The binder covers a patch of a bacterial NADPH-dependent F420 reductase where loops, short strands and parts of helices meet. This surface mixes glycines, prolines and other nonpolar residues with polar and charged side chains.

Target sequence: MNIAFIGHGNVGGALVRALARHGHRIVIGVRDGGSASADALASQLDAVSVLPAAQAVAGSEMVFLATPFQAVEDALSGLPLAGRLLVDCTNPVGPGLTHGLDSRMSGSEQLQQLLPDAKVLKAFTVYGFENFDDNRYPGYGELRPGMFFCGDDAAAKSILAGLLQELGWEPVDCGGLDTALQLEHMTLLWIKMARLRGDGSRFTWARLRR

The design is a 67-residue minibinder that faces the patch with two helices and the loop between them.

Starting sequence: MSDEERVKKIIKQLASQAIALDYNEEELQEAFDFILDSNKDDEEIKKILEEEKKEILKKLGLEEEEE

Modelled complex:
């Protein structure tokens, strides 16, 4: 699949590495002045290149947004996102580990309001980036860590679910984009446990069913 | 709200998130690069971003600017 990335920090970088390992063609979209860190990441991987953000998006089947949440509007300004699948991997985090939009609205819903013609999905959150680099948890048989996602476009969610299975996740469809706020709070819970309490990053969730 | 007020609000929120998530310098630079590109014709916004980037880096205990 041809995949564009807007954002290549901890989350974006981990996902670029994971997707490239599974044979996807990745283009990191950067501002017109370029990015030494994007070039460095691309040089480490065979199927990864760097282009100006608008060109990266224009050539893609799916766009991953993994910038810091506060840079989203500026990062997406002027990009050809109408009709495209847009995976929101951002984490709205505020002071004292509060929600970055004061628990009144999800970042994904705000993004959808900004881009009414894009097919917004919330995914690759809930955990720290360490689990996107390596999601293997041996000793649990066929049980796989859950990747909780949501969105309003059924065809877009079907494509994402297939990608999640390829990456070794159990896809957990949490419903429409109105569920994104709950998923953003699950991320805050994980951060609190892993980083503030010091439990470490080597845990995930699984949905057990009977 | 003016463009300057919007940018100052964004930077304040970014600083809070950077501290909460322990951002490295590369993550901060990426965010600033996108904001700068969006406002590249506004010299006052450029000054605000340069000053605030330095302040956030100091608060995170990261390196001073290099030549």

All structures here are predicted, and each verdict on binding is calculated from them rather than measured. Each step makes one or more replacements in the reference, meaning the best binder so far, and is compared with it.

## Step 1: Gln17Ala

Gln17, in the binder's first helix, lies against the target's Gln70 and Val93, hydrogen bonding to Gln70 and to the backbone of Asn91 and Val93. With alanine there, the modelled interface improves, and the replacement is kept. Ala17 only grazes target Gln70 and Val93. Lost bonds do not explain a gain, but a small, helix-friendly residue may let the helix settle more comfortably.

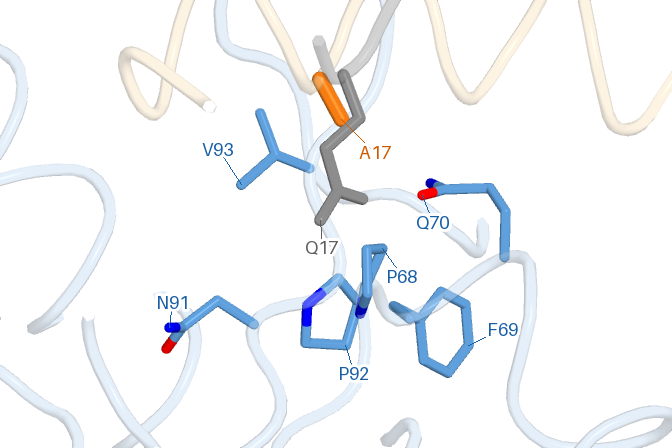
Gln17Ala, with the old side chain gray, the new one orange, and target residues including Gln70, Asn91 and Val93 blue. These views use one predicted model apiece and draw its polar contacts as dashes; the text goes by what most predictions agree on, which may be fewer bonds.

## Step 2: Ile10Lys

Ile10, also in the first helix, rests on target Gln70. Computed binding goes up with lysine, giving a new reference. Lys10 keeps that contact and forms a salt bridge to target Asp74, which binder Arg6 relinquishes, while binder Gln13 gains hydrogen bonds to the target. Lysine probably suits this spot because it combines a hydrocarbon stem with a positive tip.

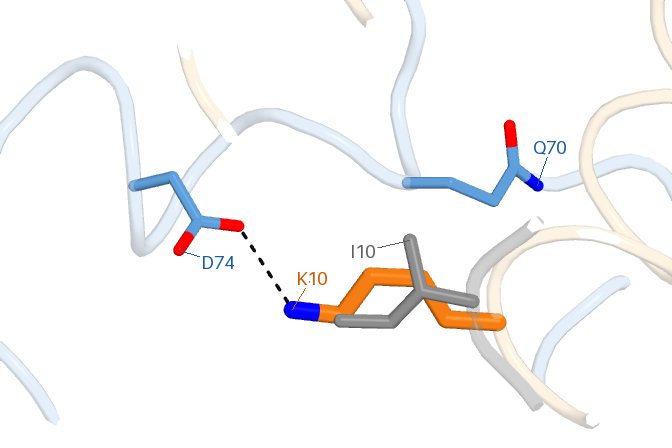
Ile10Lys beside target Gln70 and Asp74.

## Step 3: Phe34Tyr

In the second helix, Phe34 sits against the target's Arg31, Asp74 and Ala75. Tyrosine outperforms it in silico and is carried forward. The ring keeps the same partners, so its contacts offer no clear explanation, though a hydroxyl may suit these charged surroundings.

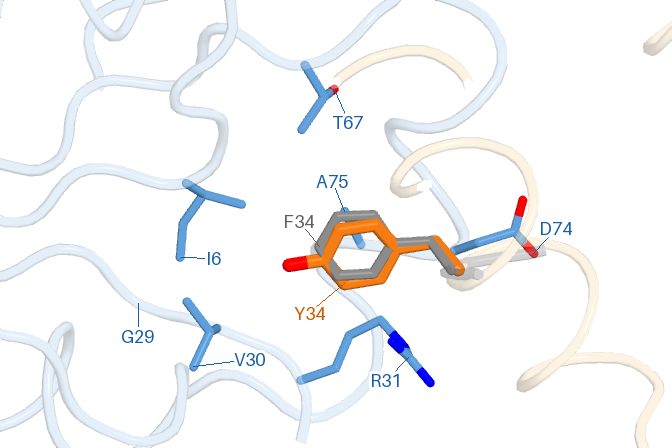
Phe34Tyr among target residues including Arg31, Asp74 and Ala75.

## Step 4: Ala17Val, Glu30Ser and Asp37Ser

Binder Ala17 brushes target Gln70 and Val93. In the second helix, Glu30 hydrogen bonds to target His8 and Ser35, and Asp37 pairs with target Arg31. When all three change, computed binding goes down sharply, and the reference stands. No reliable placement of the binder emerges, so new contacts cannot be read, and this step alone cannot apportion blame.

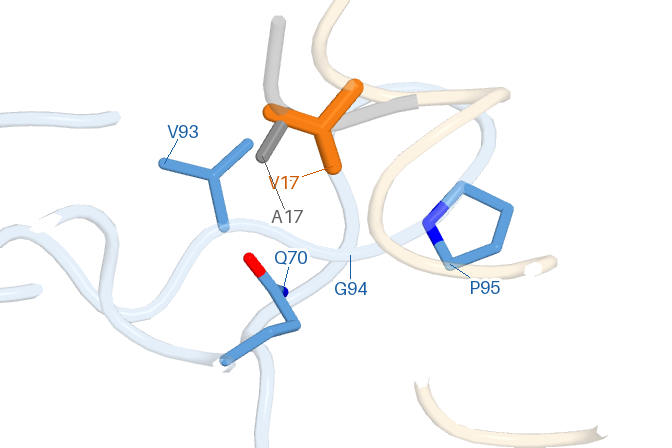
Ala17Val with target Gln70, Val93, Gly94 and Pro95.

## Step 5: Lys10Arg

Binder Lys10 touches target Gln70 and bridges to Asp74. Arginine leaves computed binding essentially unchanged, so lysine stays. Arg10 makes both interactions too, suggesting that either long, positive side chain serves.

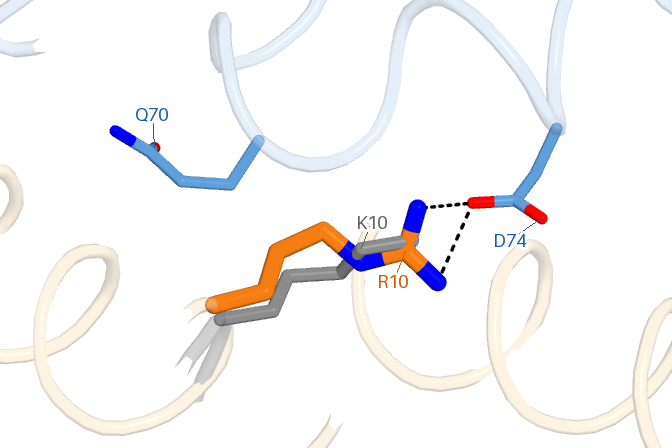
Lys10Arg next to target Gln70 and Asp74.

## Step 6: Lys10Phe

The same lysine, engaged with target Gln70 and Asp74, now becomes phenylalanine. The modelled interface deteriorates, and the replacement is dropped. Phe10 forms no salt bridge and hardly reaches Gln70. Alongside isoleucine and arginine, this points to charge as the useful feature.

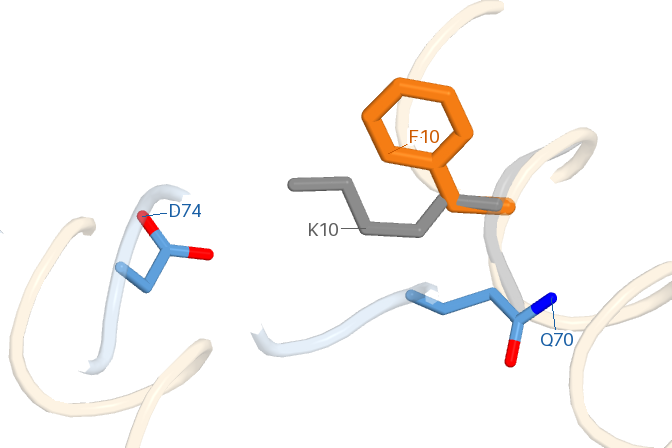
Lys10Phe near target Gln70 and Asp74.

## Step 7: Glu26Arg

Glu26, early in the binder's second helix, leans on target Ser37. The arginine variant underperforms in silico and is set aside. Arg26 retains only a faint contact with that serine. Looser packing or the reversed charge could be responsible.

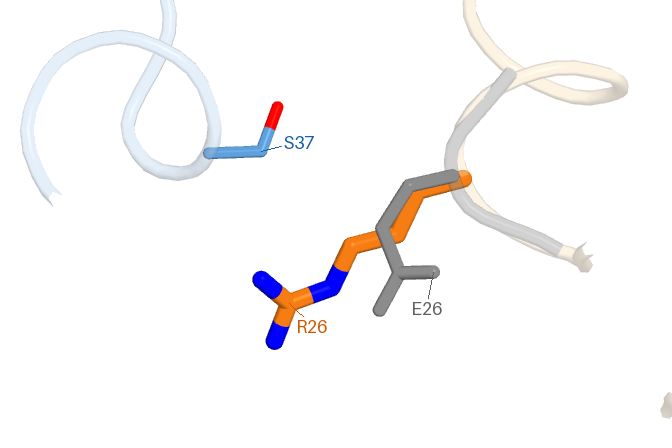
Glu26Arg beside target Ser37.

## Step 8: Ala17Pro

Proline replaces binder Ala17, which lightly touches target Gln70 and Val93. Computed binding goes down steeply, so alanine remains. Pro17 presses on Val93, while binder Leu14 loses target Pro68. Proline lacks the backbone hydrogen needed for helical bonding and probably distorts the first helix.

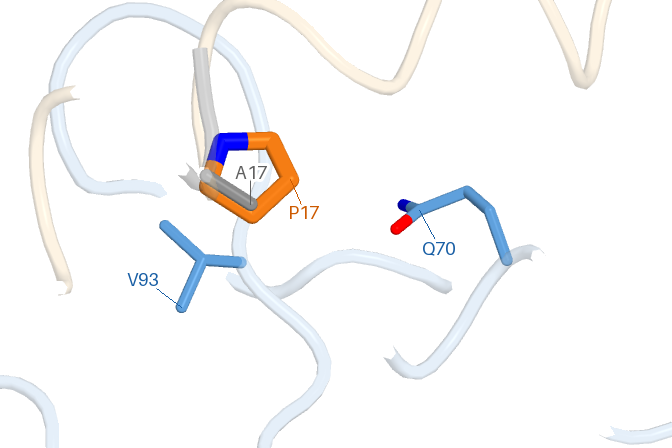
Ala17Pro with target Gln70 and Val93.

## Step 9: Ala17Val

Binder Ala17, just within reach of target Gln70 and Val93, becomes valine, this time alone. The modelled interface deteriorates badly, and the reference holds. Val17 meets target Val93 and Gly94, but the binder's Gln13, Leu21 and Asn24 each lose a contact. A side chain branched close to the backbone may wedge the surfaces apart. This replacement could be enough to account for step 4.

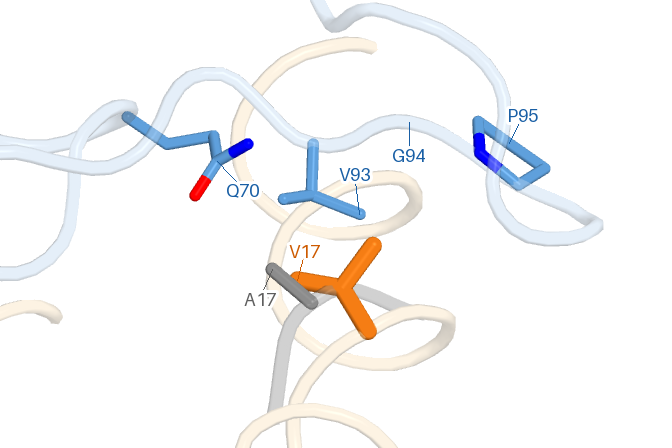
Ala17Val near target Gln70, Val93, Gly94 and Pro95.

## Step 10: Gln13Tyr

Gln13, in the first helix, contacts target Gln70, Gly94 and Gly100, hydrogen bonding to Gln70 and the Gly100 backbone. Computed binding goes up with tyrosine, which joins the reference. Tyr13 extends the packing to target Pro95 and Asp102 and trades the old hydrogen bonds for one to Asp102. Nearby, binder Lys9 pairs with that aspartate and binder Lys12 reaches that proline. The broad ring likely fits well over this glycine and proline surface.

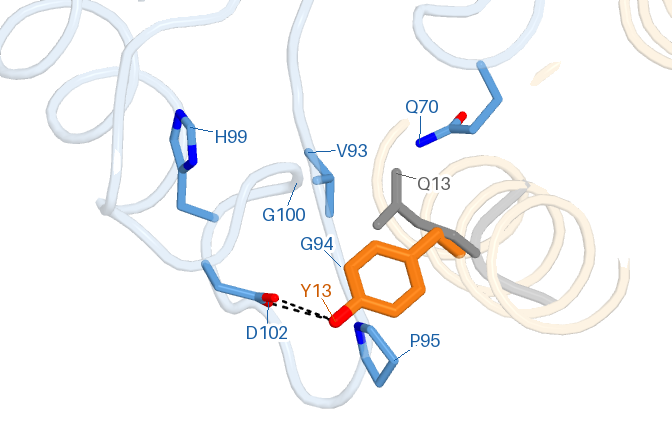
Gln13Tyr among target residues including Gln70, Gly94, Pro95, Gly100 and Asp102.

## Step 11: Ala20Glu, Leu21Ser and Glu30Tyr

At the first helix's end, Ala20 skims target Val93, Leu97, Ile191 and Arg195. Binder Leu21 nestles against target Asn91, Val93 and Ile191, its backbone bonding to Arg195, while binder Glu30 bonds to target His8 and Ser35. The triple replacement underperforms in silico and is discarded.

Glu20 now contacts target Val93 and Leu97, and Tyr30 lies against target Gly7, His8, Thr67 and Pro68, but Ser21 scarcely reaches the leucine's nonpolar partners. That loss may outweigh the gains, although no replacement is isolated.

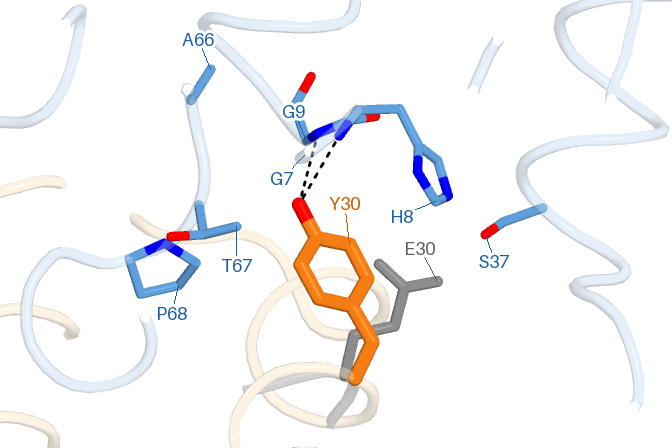
Glu30Tyr with target residues including Gly7, His8, Thr67 and Pro68.

## Step 12: Leu14Phe, Tyr23Asn and Ile35Leu

First-helix Leu14 touches target Gln70, Tyr23 in the binder's loop covers target Pro68, and second-helix Ile35 grazes target Gln70 and Asp74. With all three replaced, the modelled interface deteriorates greatly, and none is kept. Phe14 meets target Pro68 and Gln70, and Leu35 meets target Asp74, but Asn23 makes only marginal contact. Losing the ring over the proline and crowding at binder position 14 are both plausible causes.

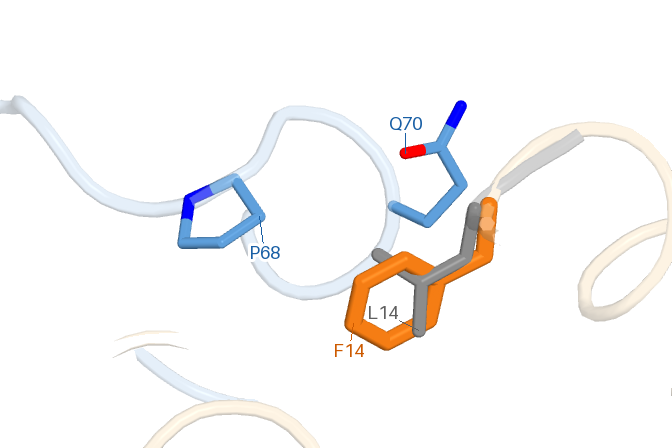
Leu14Phe beside target Pro68 and Gln70.

## Step 13: Ser16Ala, Asn24Pro and Ile35Phe

First-helix Ser16 rests on target Gly94 and Pro95, Asn24 in the binder's loop hydrogen bonds to target Asn10, and binder Ile35 still grazes target Gln70 and Asp74. This combination outperforms the reference in silico and takes its place.

Ala16 keeps the serine's partners, Pro24 lies against target Asn10, and Phe35 covers target Gln70 and Ala71. Binder Leu14 and Glu27 gain contact with target Pro68, although binder Lys9 loses its salt bridge. A steadier helix, a stiffer loop and fuller packing may each contribute, but their effects cannot be separated.

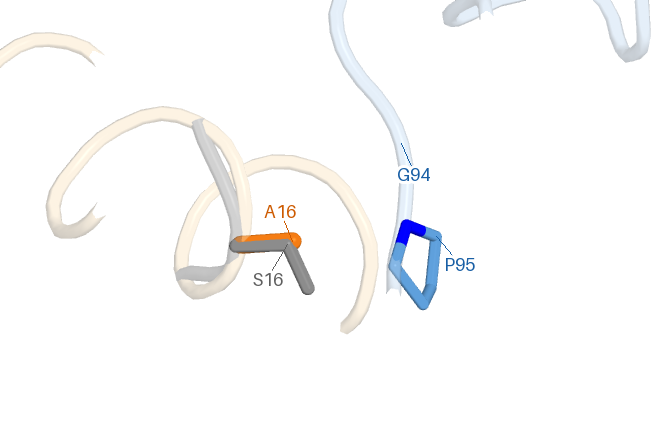
Ser16Ala next to target Gly94 and Pro95.

## Step 14: Glu64Gly

Glu64, in the binder's tail, has no lasting contact with the target. Computed binding holds about level with glycine, and the reference is retained. Gly64 finds no steady partner either, which probably explains the indifference.

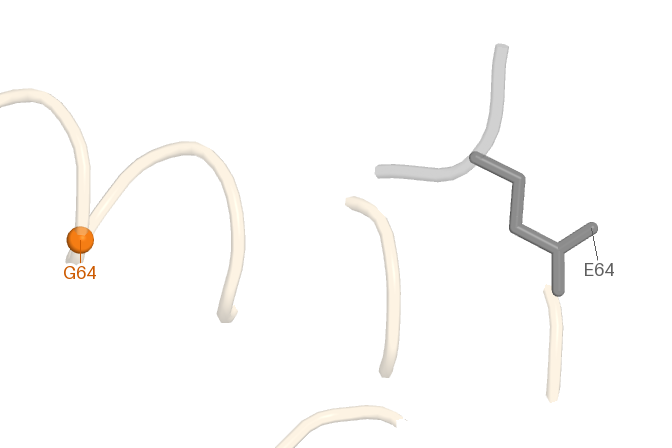
Glu64Gly, with the old binder overlaid on the new pose and no target residue near enough to draw.

## Step 15: Asp33Pro

Asp33, within the second helix, lies against target Arg31 and forms a salt bridge with it. Proline underperforms by a wide margin in silico and is rejected. Pro33 still touches the arginine, but the bridges from binder positions 33 and 37 both vanish, as does the hydrogen bond from binder Ser38 to target Asp74. Lost charge and a disturbed helix likely act together.

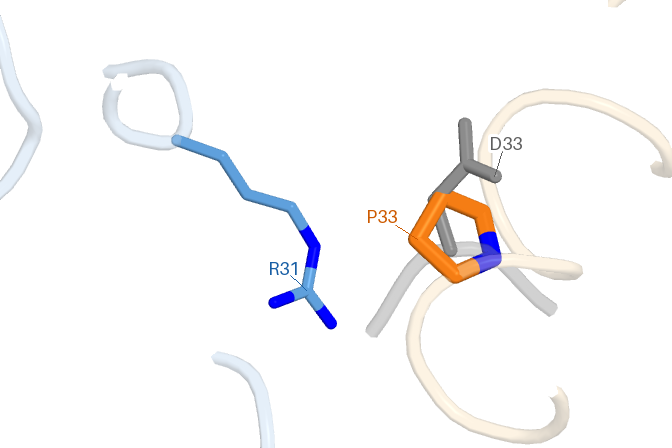
Asp33Pro beside target Arg31.

## Step 16: Glu30Asp

In this reference, binder Glu30 hydrogen bonds to target Ser35. Shortening it to aspartate leaves the modelled interface about as good, and glutamate stays. Asp30 bonds to target His8 instead, apparently an even exchange.

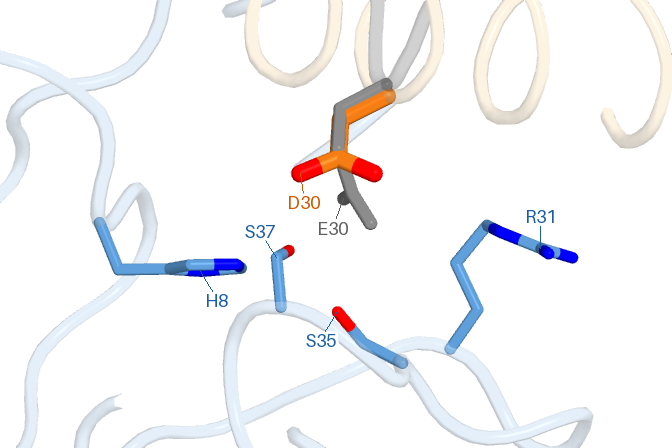
Glu30Asp with target His8, Arg31, Ser35 and Ser37.

## Step 17: Ala31Leu

The second helix's Ala31 sits on target Pro68. With leucine, computed binding goes down dramatically, so alanine is kept. Leu31 reaches target Ala71 as well, but the binder's Tyr13, Leu14 and Leu21 each lose an interaction. The extra bulk probably pushes the first helix out of position.

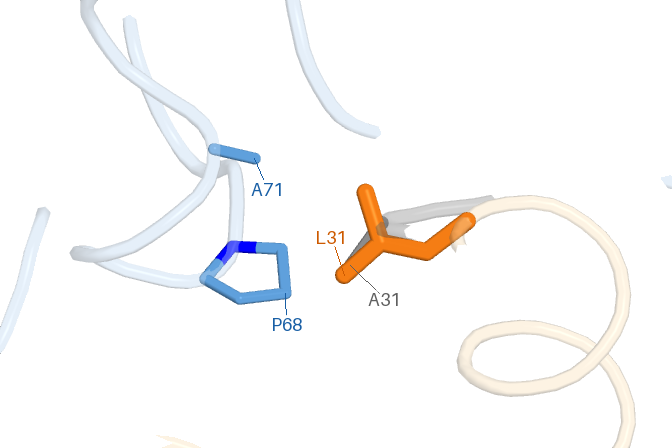
Ala31Leu near target Pro68 and Ala71.

## What this target wants

The best design comes from step 13 and far outperforms the start in silico. It carries Ile10Lys, Gln13Tyr, Ser16Ala, Gln17Ala, Asn24Pro, Phe34Tyr and Ile35Phe, and its interface is predicted with confidence.

Final sequence: MSDEERVKKKIKYLAAAAIALDYPEEELQEAFDYFLDSNKDDEEIKKILEEEKKEILKKLGLEEEEE

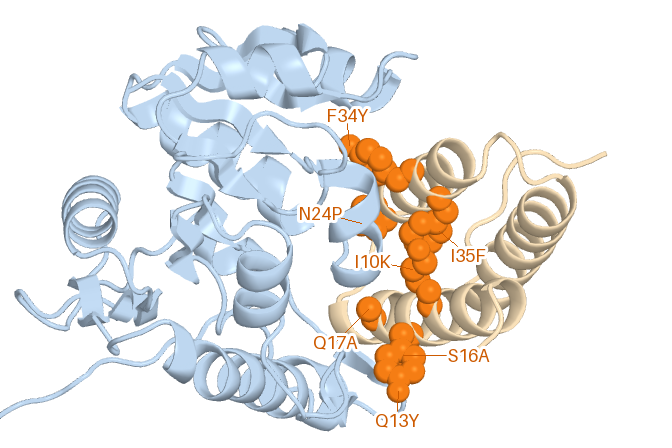
The final complex, with the target pale blue, the binder pale orange, and side chains that differ from the start as orange spheres.

On the binder's first helix, the predictions favor lysine or arginine at position 10 facing target Asp74, tyrosine at 13 reaching target Pro95 and Asp102, and a small alanine at 17. On the second, they favor alanine at 31 over target Pro68, tyrosine at 34, and acidic residues at 33 and probably 37 facing target Arg31. Either acidic side chain serves at binder position 30.

Support for the binder's Leu21 against target Val93 and Ile191, its Leu14 and Tyr23 around target Pro68, and its Ala16, Pro24 and Phe35 is less direct, coming from combined replacements.

The predictions disfavor extra bulk at binder positions 17 and 31, proline within the contacting helices, a nonpolar residue at 10, and arginine in place of Glu26.